# Substitutions in a minibinder against a DUF5615 domain-containing protein

Target sequence: MNEKIQFVLDENLSPKLADTLCQLGYLTKPCREVQLLGKNDFIIVEWAIKNNAIIITCDREFGELWYWYYSGKLDNPTDKLDNPADKLGIIVLCLSSQSLEGQKKVIEYLHRERVLLRSDLVHCLIISTESRYRIRKGL

Starting minibinder, 87 residues: QNYDLDNATPRDLLEMIGEAYKKARELSRKFPGNKYVQRVAREKMRMLINIFFIVQKVDLSKKQRKALGEILRQIMEDLIKLGEENA

This is the structural model for those sequences.
């Protein structure tokens, strides 16, 4: 049962967005509920990996971090196989409006497109507006 | 921020990694056409990611955490100096 999509919301997103995701059937927690409020990106990433959670953020710099993370997997040969506990999944919302309604539009779009149901989401970088998305898979 | 490296925890190391990574990214943005700054910032970001993998995956001794903390402090000092030399 806990193999289903689990999400954590970055502090710059409305905590009420978690209610939207939960109503759509996705286990979602705002970062304040998991003691991540105000923490740097690496603490958030470490928590997400350990808890098999996907980070939802509007901070595009998480996309750069995702690329560095998978570059680092290639540079660490003792991490020789894809271990599920080593996967980093990130969804970057490219918001035209910072409001809850603007955030909901992108989430609802991704839901309609079945992006949030992908089995490989835990190692993907997704960058999305309310009408377009792109997916990158980790190596 | 001042860290007690003799007693550095894995959380302290993660905080140091994040601070240095933010600094490296800040320098890269401040000096976008400077190939030297770009190369050094990229090198430091790569080192930080490799240390992150170690901290995340290895049950480190107190001595090992101190050694990594010293490396992280040096990375940050190098980045600060890089910014000052190219200001």

The site is mostly helical. Target Phe42, Ile43, Val45, Leu65, Trp68 and Tyr69 form a nonpolar surface, accompanied by acidic residues that include Glu46, Glu61, Glu64, Asp75 and Asp86. The binder meets it with helices 1 and 2. All structures and outcomes here are computed, and none comes from measurement. Every substitution is in the binder, and each mutant is made from and compared with the best design so far.

## 1. Arg46→Glu + Asn50→Asp

Arg46→Glu + Asn50→Asp is predicted to bind far worse and is discarded. Both original helix 2 residues lie at the fringe of target Asp75. Afterwards, binder Glu46 rests against target Trp68, and binder Asp50 has no stable partner. Placing two carboxylates near an acidic residue plausibly causes repulsion, although neither substitution is tested alone.

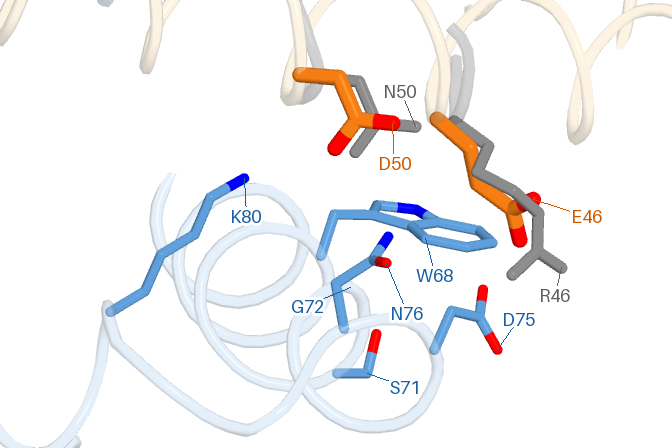
Arg46→Glu + Asn50→Asp, with old side chains in gray, new ones in orange and target residues, including Trp68, Gly72 and Asp75, in blue. Here and below, any dashes link polar atoms that lie close in one sampled model; some don't hold up in repeat predictions, and the text doesn't count them.

## 2. Tyr21→Trp

Tyr21→Trp is predicted to bind more tightly and is carried forward. At this helix 1 position, both side chains contact target Phe42, Leu65 and Trp68. Since the partners are unchanged, the larger indole probably fills the same hydrophobic patch more completely.

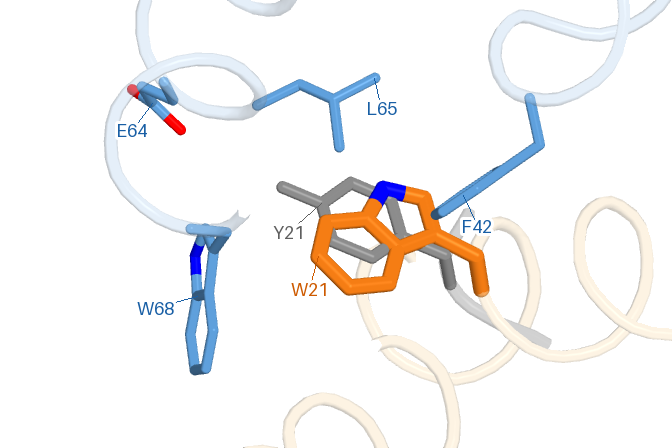
Tyr21→Trp with target Phe42, Glu64, Leu65 and Trp68.

## 3. Arg11→Met + Phe53→Lys

Arg11→Met + Phe53→Lys ranks higher, and both join Trp21 in the best design so far. In helix 1, Met11 keeps the contact with target Ile43 while removing a positive charge near target Lys39. In helix 2, Phe53 lies against target Tyr69, Gly72 and Lys73. Its lysine replacement stays against Tyr69, hydrogen-bonds to that residue's backbone and forms a salt bridge with target Asp86. Binder Asn50 and Gln56 also gain contacts with target Leu81 and Ile49, respectively. Both substitutions appear to improve charge matching, but their contributions cannot be separated.

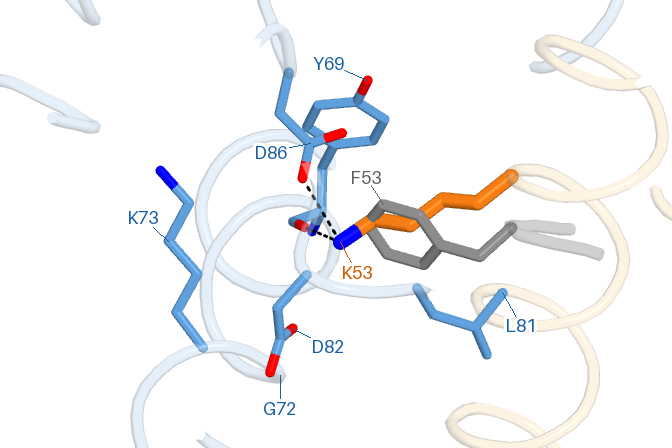
Phe53→Lys with target residues including Tyr69, Lys73 and Asp86.

## 4. Lys53→Glu

Lys53→Glu is expected to reduce affinity, so the lysine stays. Glutamate still touches target Tyr69 and finds a salt bridge with target Lys73, but loses the backbone hydrogen bond and the bridge to target Asp86. Binder Lys57 also ends up near the like charge of target Lys73. The new ion pair apparently does not repay these costs.

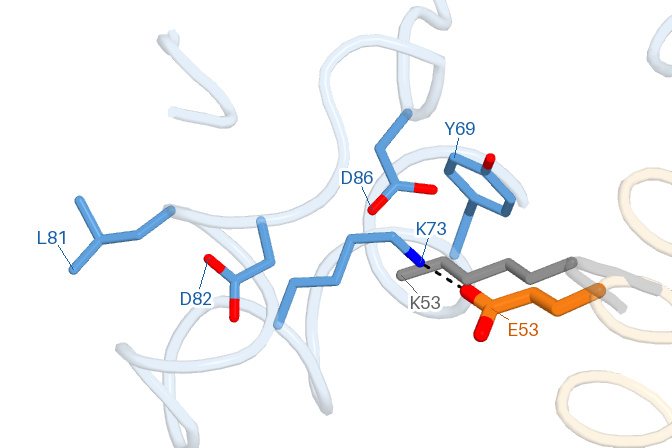
Lys53→Glu with target residues including Tyr69, Lys73 and Asp86.

## 5. Arg46→Phe + Gln56→Glu

Arg46→Phe + Gln56→Glu is predicted to be harmless, but offers no gain and is not kept. Phe46 retains the contact with target Trp68 and gives up the salt bridge that arginine now makes with target Asp75. Glu56 stays beside target Ile49, exchanging contact with target Glu46 for a hydrogen bond to target Tyr69. Binder Arg42 and Asn50 lose their contacts. These changes may offset one another, or each may matter little.

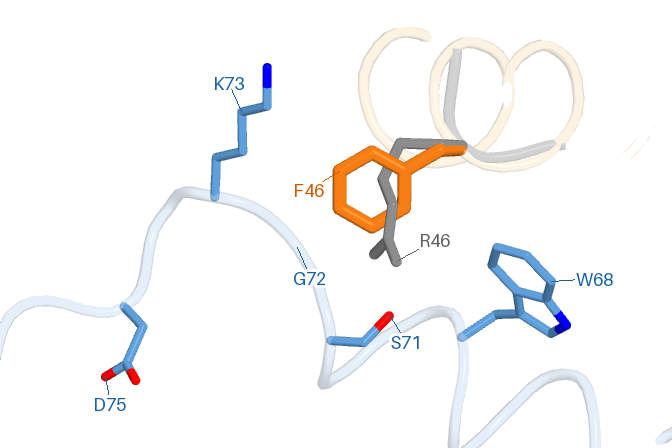
Arg46→Phe with target residues including Trp68, Lys73 and Asp75.

## 6. Arg25→Tyr

Arg25→Tyr is predicted to bind more weakly and is dropped. From helix 1, arginine forms salt bridges with target Glu61 and Glu64. Tyrosine touches both glutamates but cannot balance their charge, which may explain the decline.

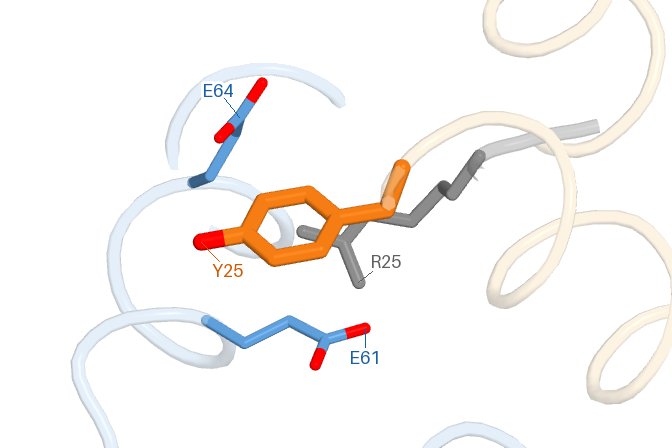
Arg25→Tyr with target Glu61 and Glu64.

## 7. Pro32→Lys + Glu70→Lys

With Pro32→Lys + Glu70→Lys, the design ranks about the same, and neither is retained. These positions, in a loop and in helix 3, make no lasting contact with the target before or after. The contact between binder Asn50 and target Leu81 disappears, as it does in most of the mutants made from a design that has it, suggesting that it is fragile and contributes little.

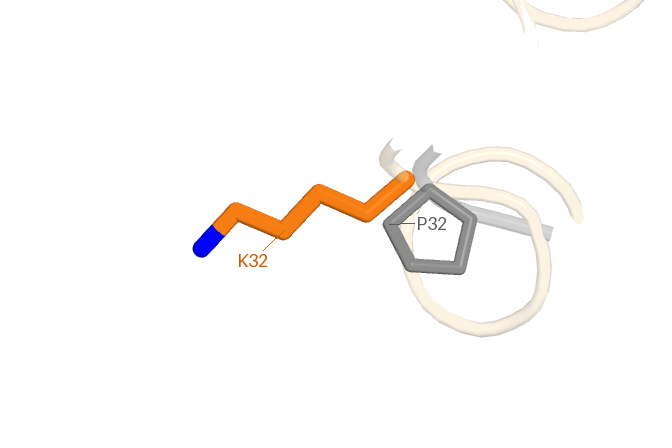
Pro32→Lys, with no target residue near enough to be drawn.

## 8. Phe52→Lys

Phe52→Lys ranks far lower and is rejected. The helix 2 phenylalanine sits among target Phe42, Val45, Glu46 and Tyr69. The mutant cannot be placed reliably on the target, so its contacts are unknown. A flexible, charged side chain is probably a poor replacement for a ring in this largely nonpolar pocket, even with a glutamate nearby.

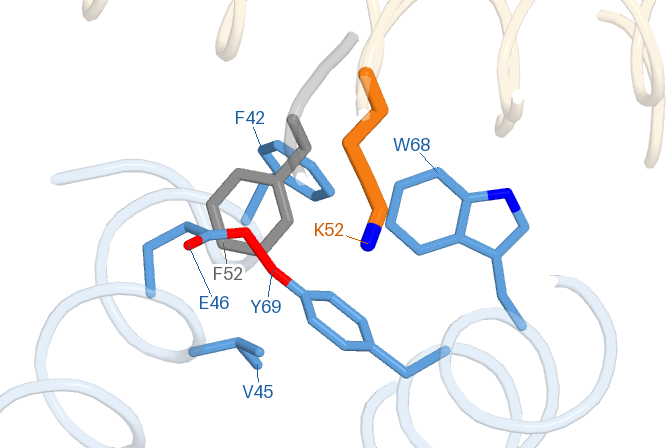
Phe52→Lys with target Phe42, Val45, Glu46, Trp68 and Tyr69.

## 9. Ile17→Ser

Ile17→Ser is predicted to be harmful, and isoleucine remains. Both residues reach target Phe42 from helix 1, but small, polar serine offers the ring less nonpolar surface, a likely reason for the loss. Nearby, binder Leu14 loses contact with target Ile43, while binder Glu15 gains that contact and a backbone hydrogen bond to target Asn40.

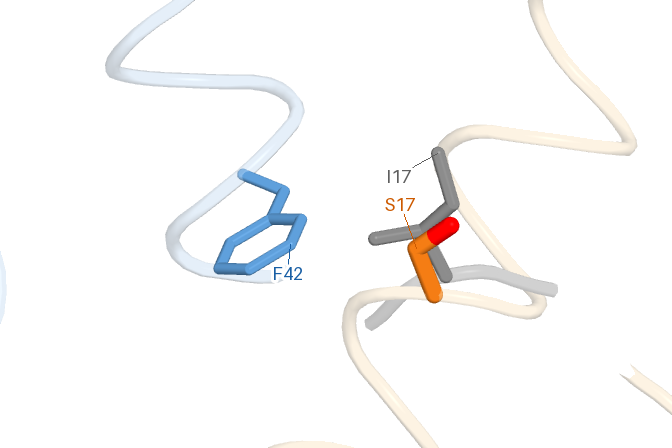
Ile17→Ser with target Phe42.

## 10. Arg46→Phe

Arg46→Phe alone leaves predicted binding about unchanged and is not adopted. As in mutant 5, the ring lies against target Trp68 and the bridge to target Asp75 is lost. That bridge therefore seems dispensable, at least when phenylalanine takes the arginine's place.

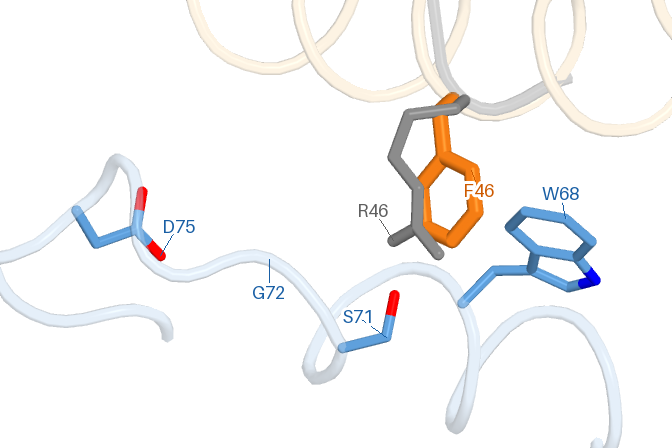
Arg46→Phe with target Trp68, Ser71, Gly72 and Asp75.

## 11. Phe52→His + Gln56→Lys

Phe52→His + Gln56→Lys is expected to reduce affinity greatly and is discarded. His52 keeps target Phe42 and Tyr69 as partners but loses Val45 and Glu46. Lys56 adds a hydrogen bond to target Tyr69 and a salt bridge to target Asp86, while binder Lys57 loses its own bridge to that aspartate. Together with mutant 8, this suggests that position 52 needs a nonpolar ring, although Lys56 may share the blame.

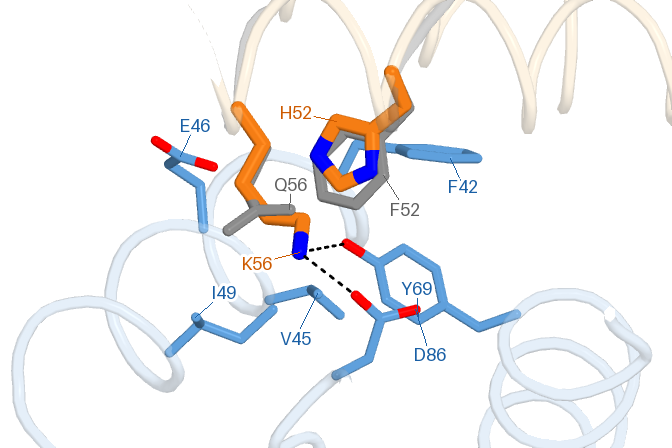
Phe52→His + Gln56→Lys with target residues including Phe42, Val45, Tyr69 and Asp86.

## 12. Arg46→His + Lys57→Val

Arg46→His + Lys57→Val ranks lower and is not kept. His46 stays against target Trp68 without the bridge to target Asp75. Val57, further along helix 2, only grazes target Ala85 and cannot pair with target Asp86 as lysine does. Because position 46 tolerates phenylalanine, the loss at 57 is the likelier cause, but histidine is not tested alone.

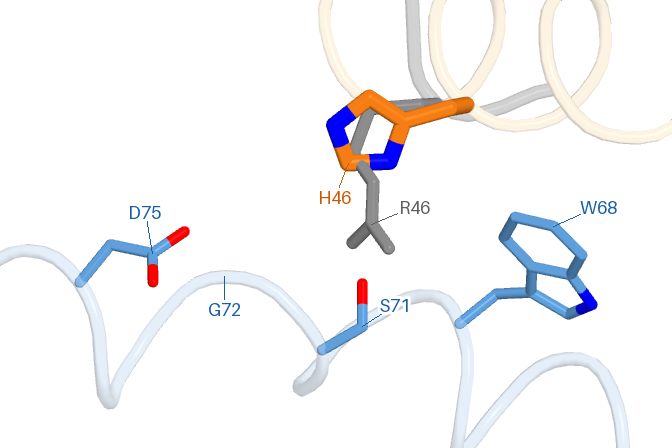
Arg46→His with target Trp68, Ser71, Gly72 and Asp75.

## 13. Arg25→Leu + Lys57→Arg

Arg25→Leu + Lys57→Arg is predicted to bind about equally well, leaving the best design so far unchanged. Leu25 loses the bridges to target Glu61 and Glu64 and scarcely reaches either. Arg57 preserves the bridge to target Asp86, contacts target Ala85 and hydrogen-bonds to target Tyr69, while binder Arg29 comes against target Glu61. These gains may offset a loss at position 25, or leucine may simply be better tolerated there than tyrosine.

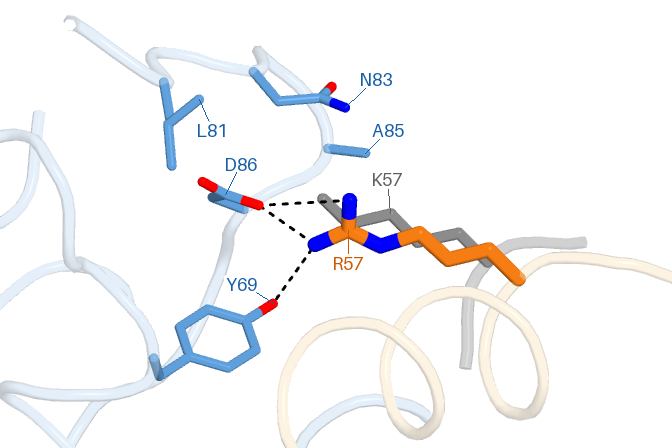
Lys57→Arg with target residues including Tyr69, Ala85 and Asp86.

## 14. Ile17→Phe + Ile49→Lys

Ile17→Phe + Ile49→Lys is predicted to bind much more weakly and is rejected. Binder Ile49, in helix 2, contacts target Phe42 and Trp68, whereas lysine keeps only Trp68. Phe17 adds target Trp68 to the existing Phe42 contact, and binder Arg42, Phe52 and Gln56 each lose a partner. A charge amid aromatic rings is a plausible cause, though crowding by Phe17 cannot be excluded.

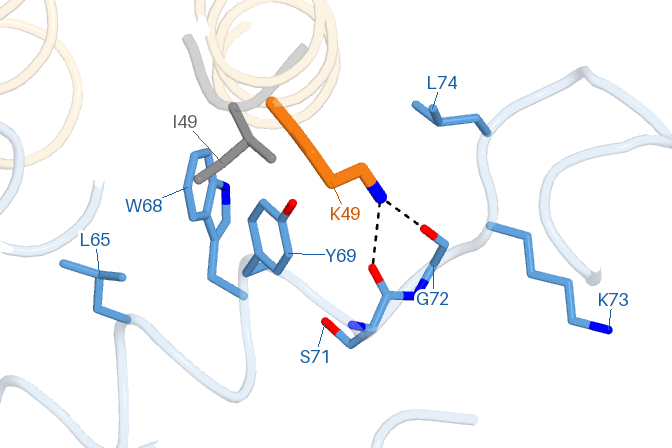
Ile49→Lys with target residues including Leu65, Trp68 and Tyr69.

## 15. Ile17→Met + Ile49→Tyr

Ile17→Met + Ile49→Tyr ranks far lower, so both isoleucines stay. Met17 maintains contact with target Phe42. Tyr49 leaves that ring, lying instead against target Trp68 and Tyr69 and hydrogen-bonding to their backbones, while binder Lys53 loses its bond to the Tyr69 backbone. The new polar bonds seem not to compensate for the altered hydrophobic fit.

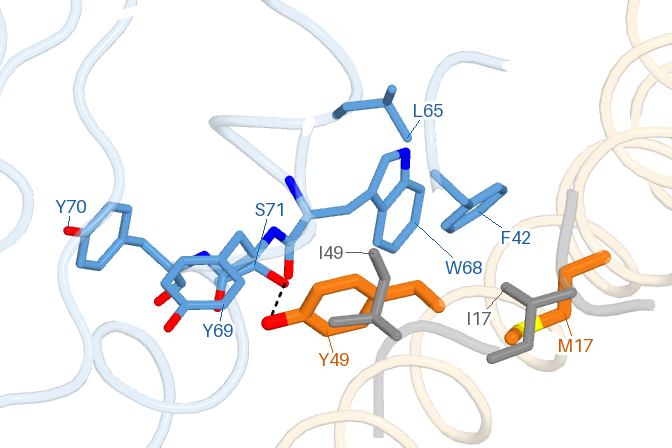
Ile17→Met + Ile49→Tyr with target residues including Phe42, Trp68 and Tyr69.

## 16. Ile49→Tyr + Lys57→Asn

Ile49→Tyr + Lys57→Asn is predicted to be very harmful and is dropped. Tyr49 again trades target Phe42 for backbone hydrogen bonds to target Trp68 and Tyr69. Asn57 only brushes target Asp86, losing the salt bridge. Mutants 14 to 16 all separate binder position 49 from target Phe42, which suggests a shared cause, although each carries a second substitution.

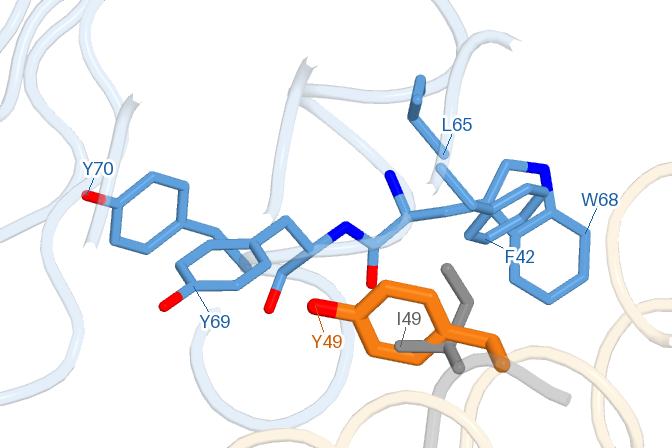
Ile49→Tyr with target residues including Phe42, Leu65, Trp68 and Tyr69.

## The final design and what the target favors

The best design overall is mutant 3, which carries Arg11→Met + Tyr21→Trp + Phe53→Lys. It is predicted to bind far better than the start, with a confidently modelled interface.

Final sequence: QNYDLDNATPMDLLEMIGEAWKKARELSRKFPGNKYVQRVAREKMRMLINIFKIVQKVDLSKKQRKALGEILRQIMEDLIKLGEENA

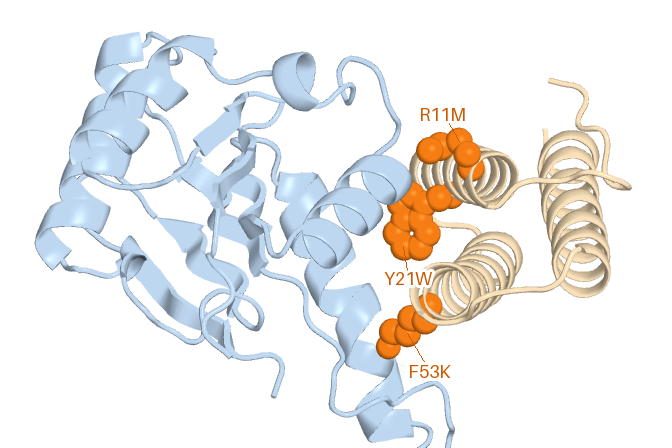
The final complex, with the target in pale blue, the binder in pale orange and side chains that differ from the start as orange spheres.

The predictions favor a closely fitted hydrophobic center, in which binder Ile17, Trp21, Ile49 and Phe52 surround target Phe42 and extend to target Leu65, Trp68 and Tyr69. Large aromatic side chains suit binder positions 21 and 52, and isoleucine suits 17 and 49. Around this center, they favor positive residues at binder positions 53 and 57 facing target Asp86, arginine over tyrosine at 25 facing target Glu61 and Glu64, and possibly a neutral residue at 11. Position 46 accepts arginine or phenylalanine.

The predictions disfavor added acidic residues near target Asp75 or Asp86, and polar or charged replacements at binder positions 17, 49 and 52, even when the mutant gains hydrogen bonds or salt bridges.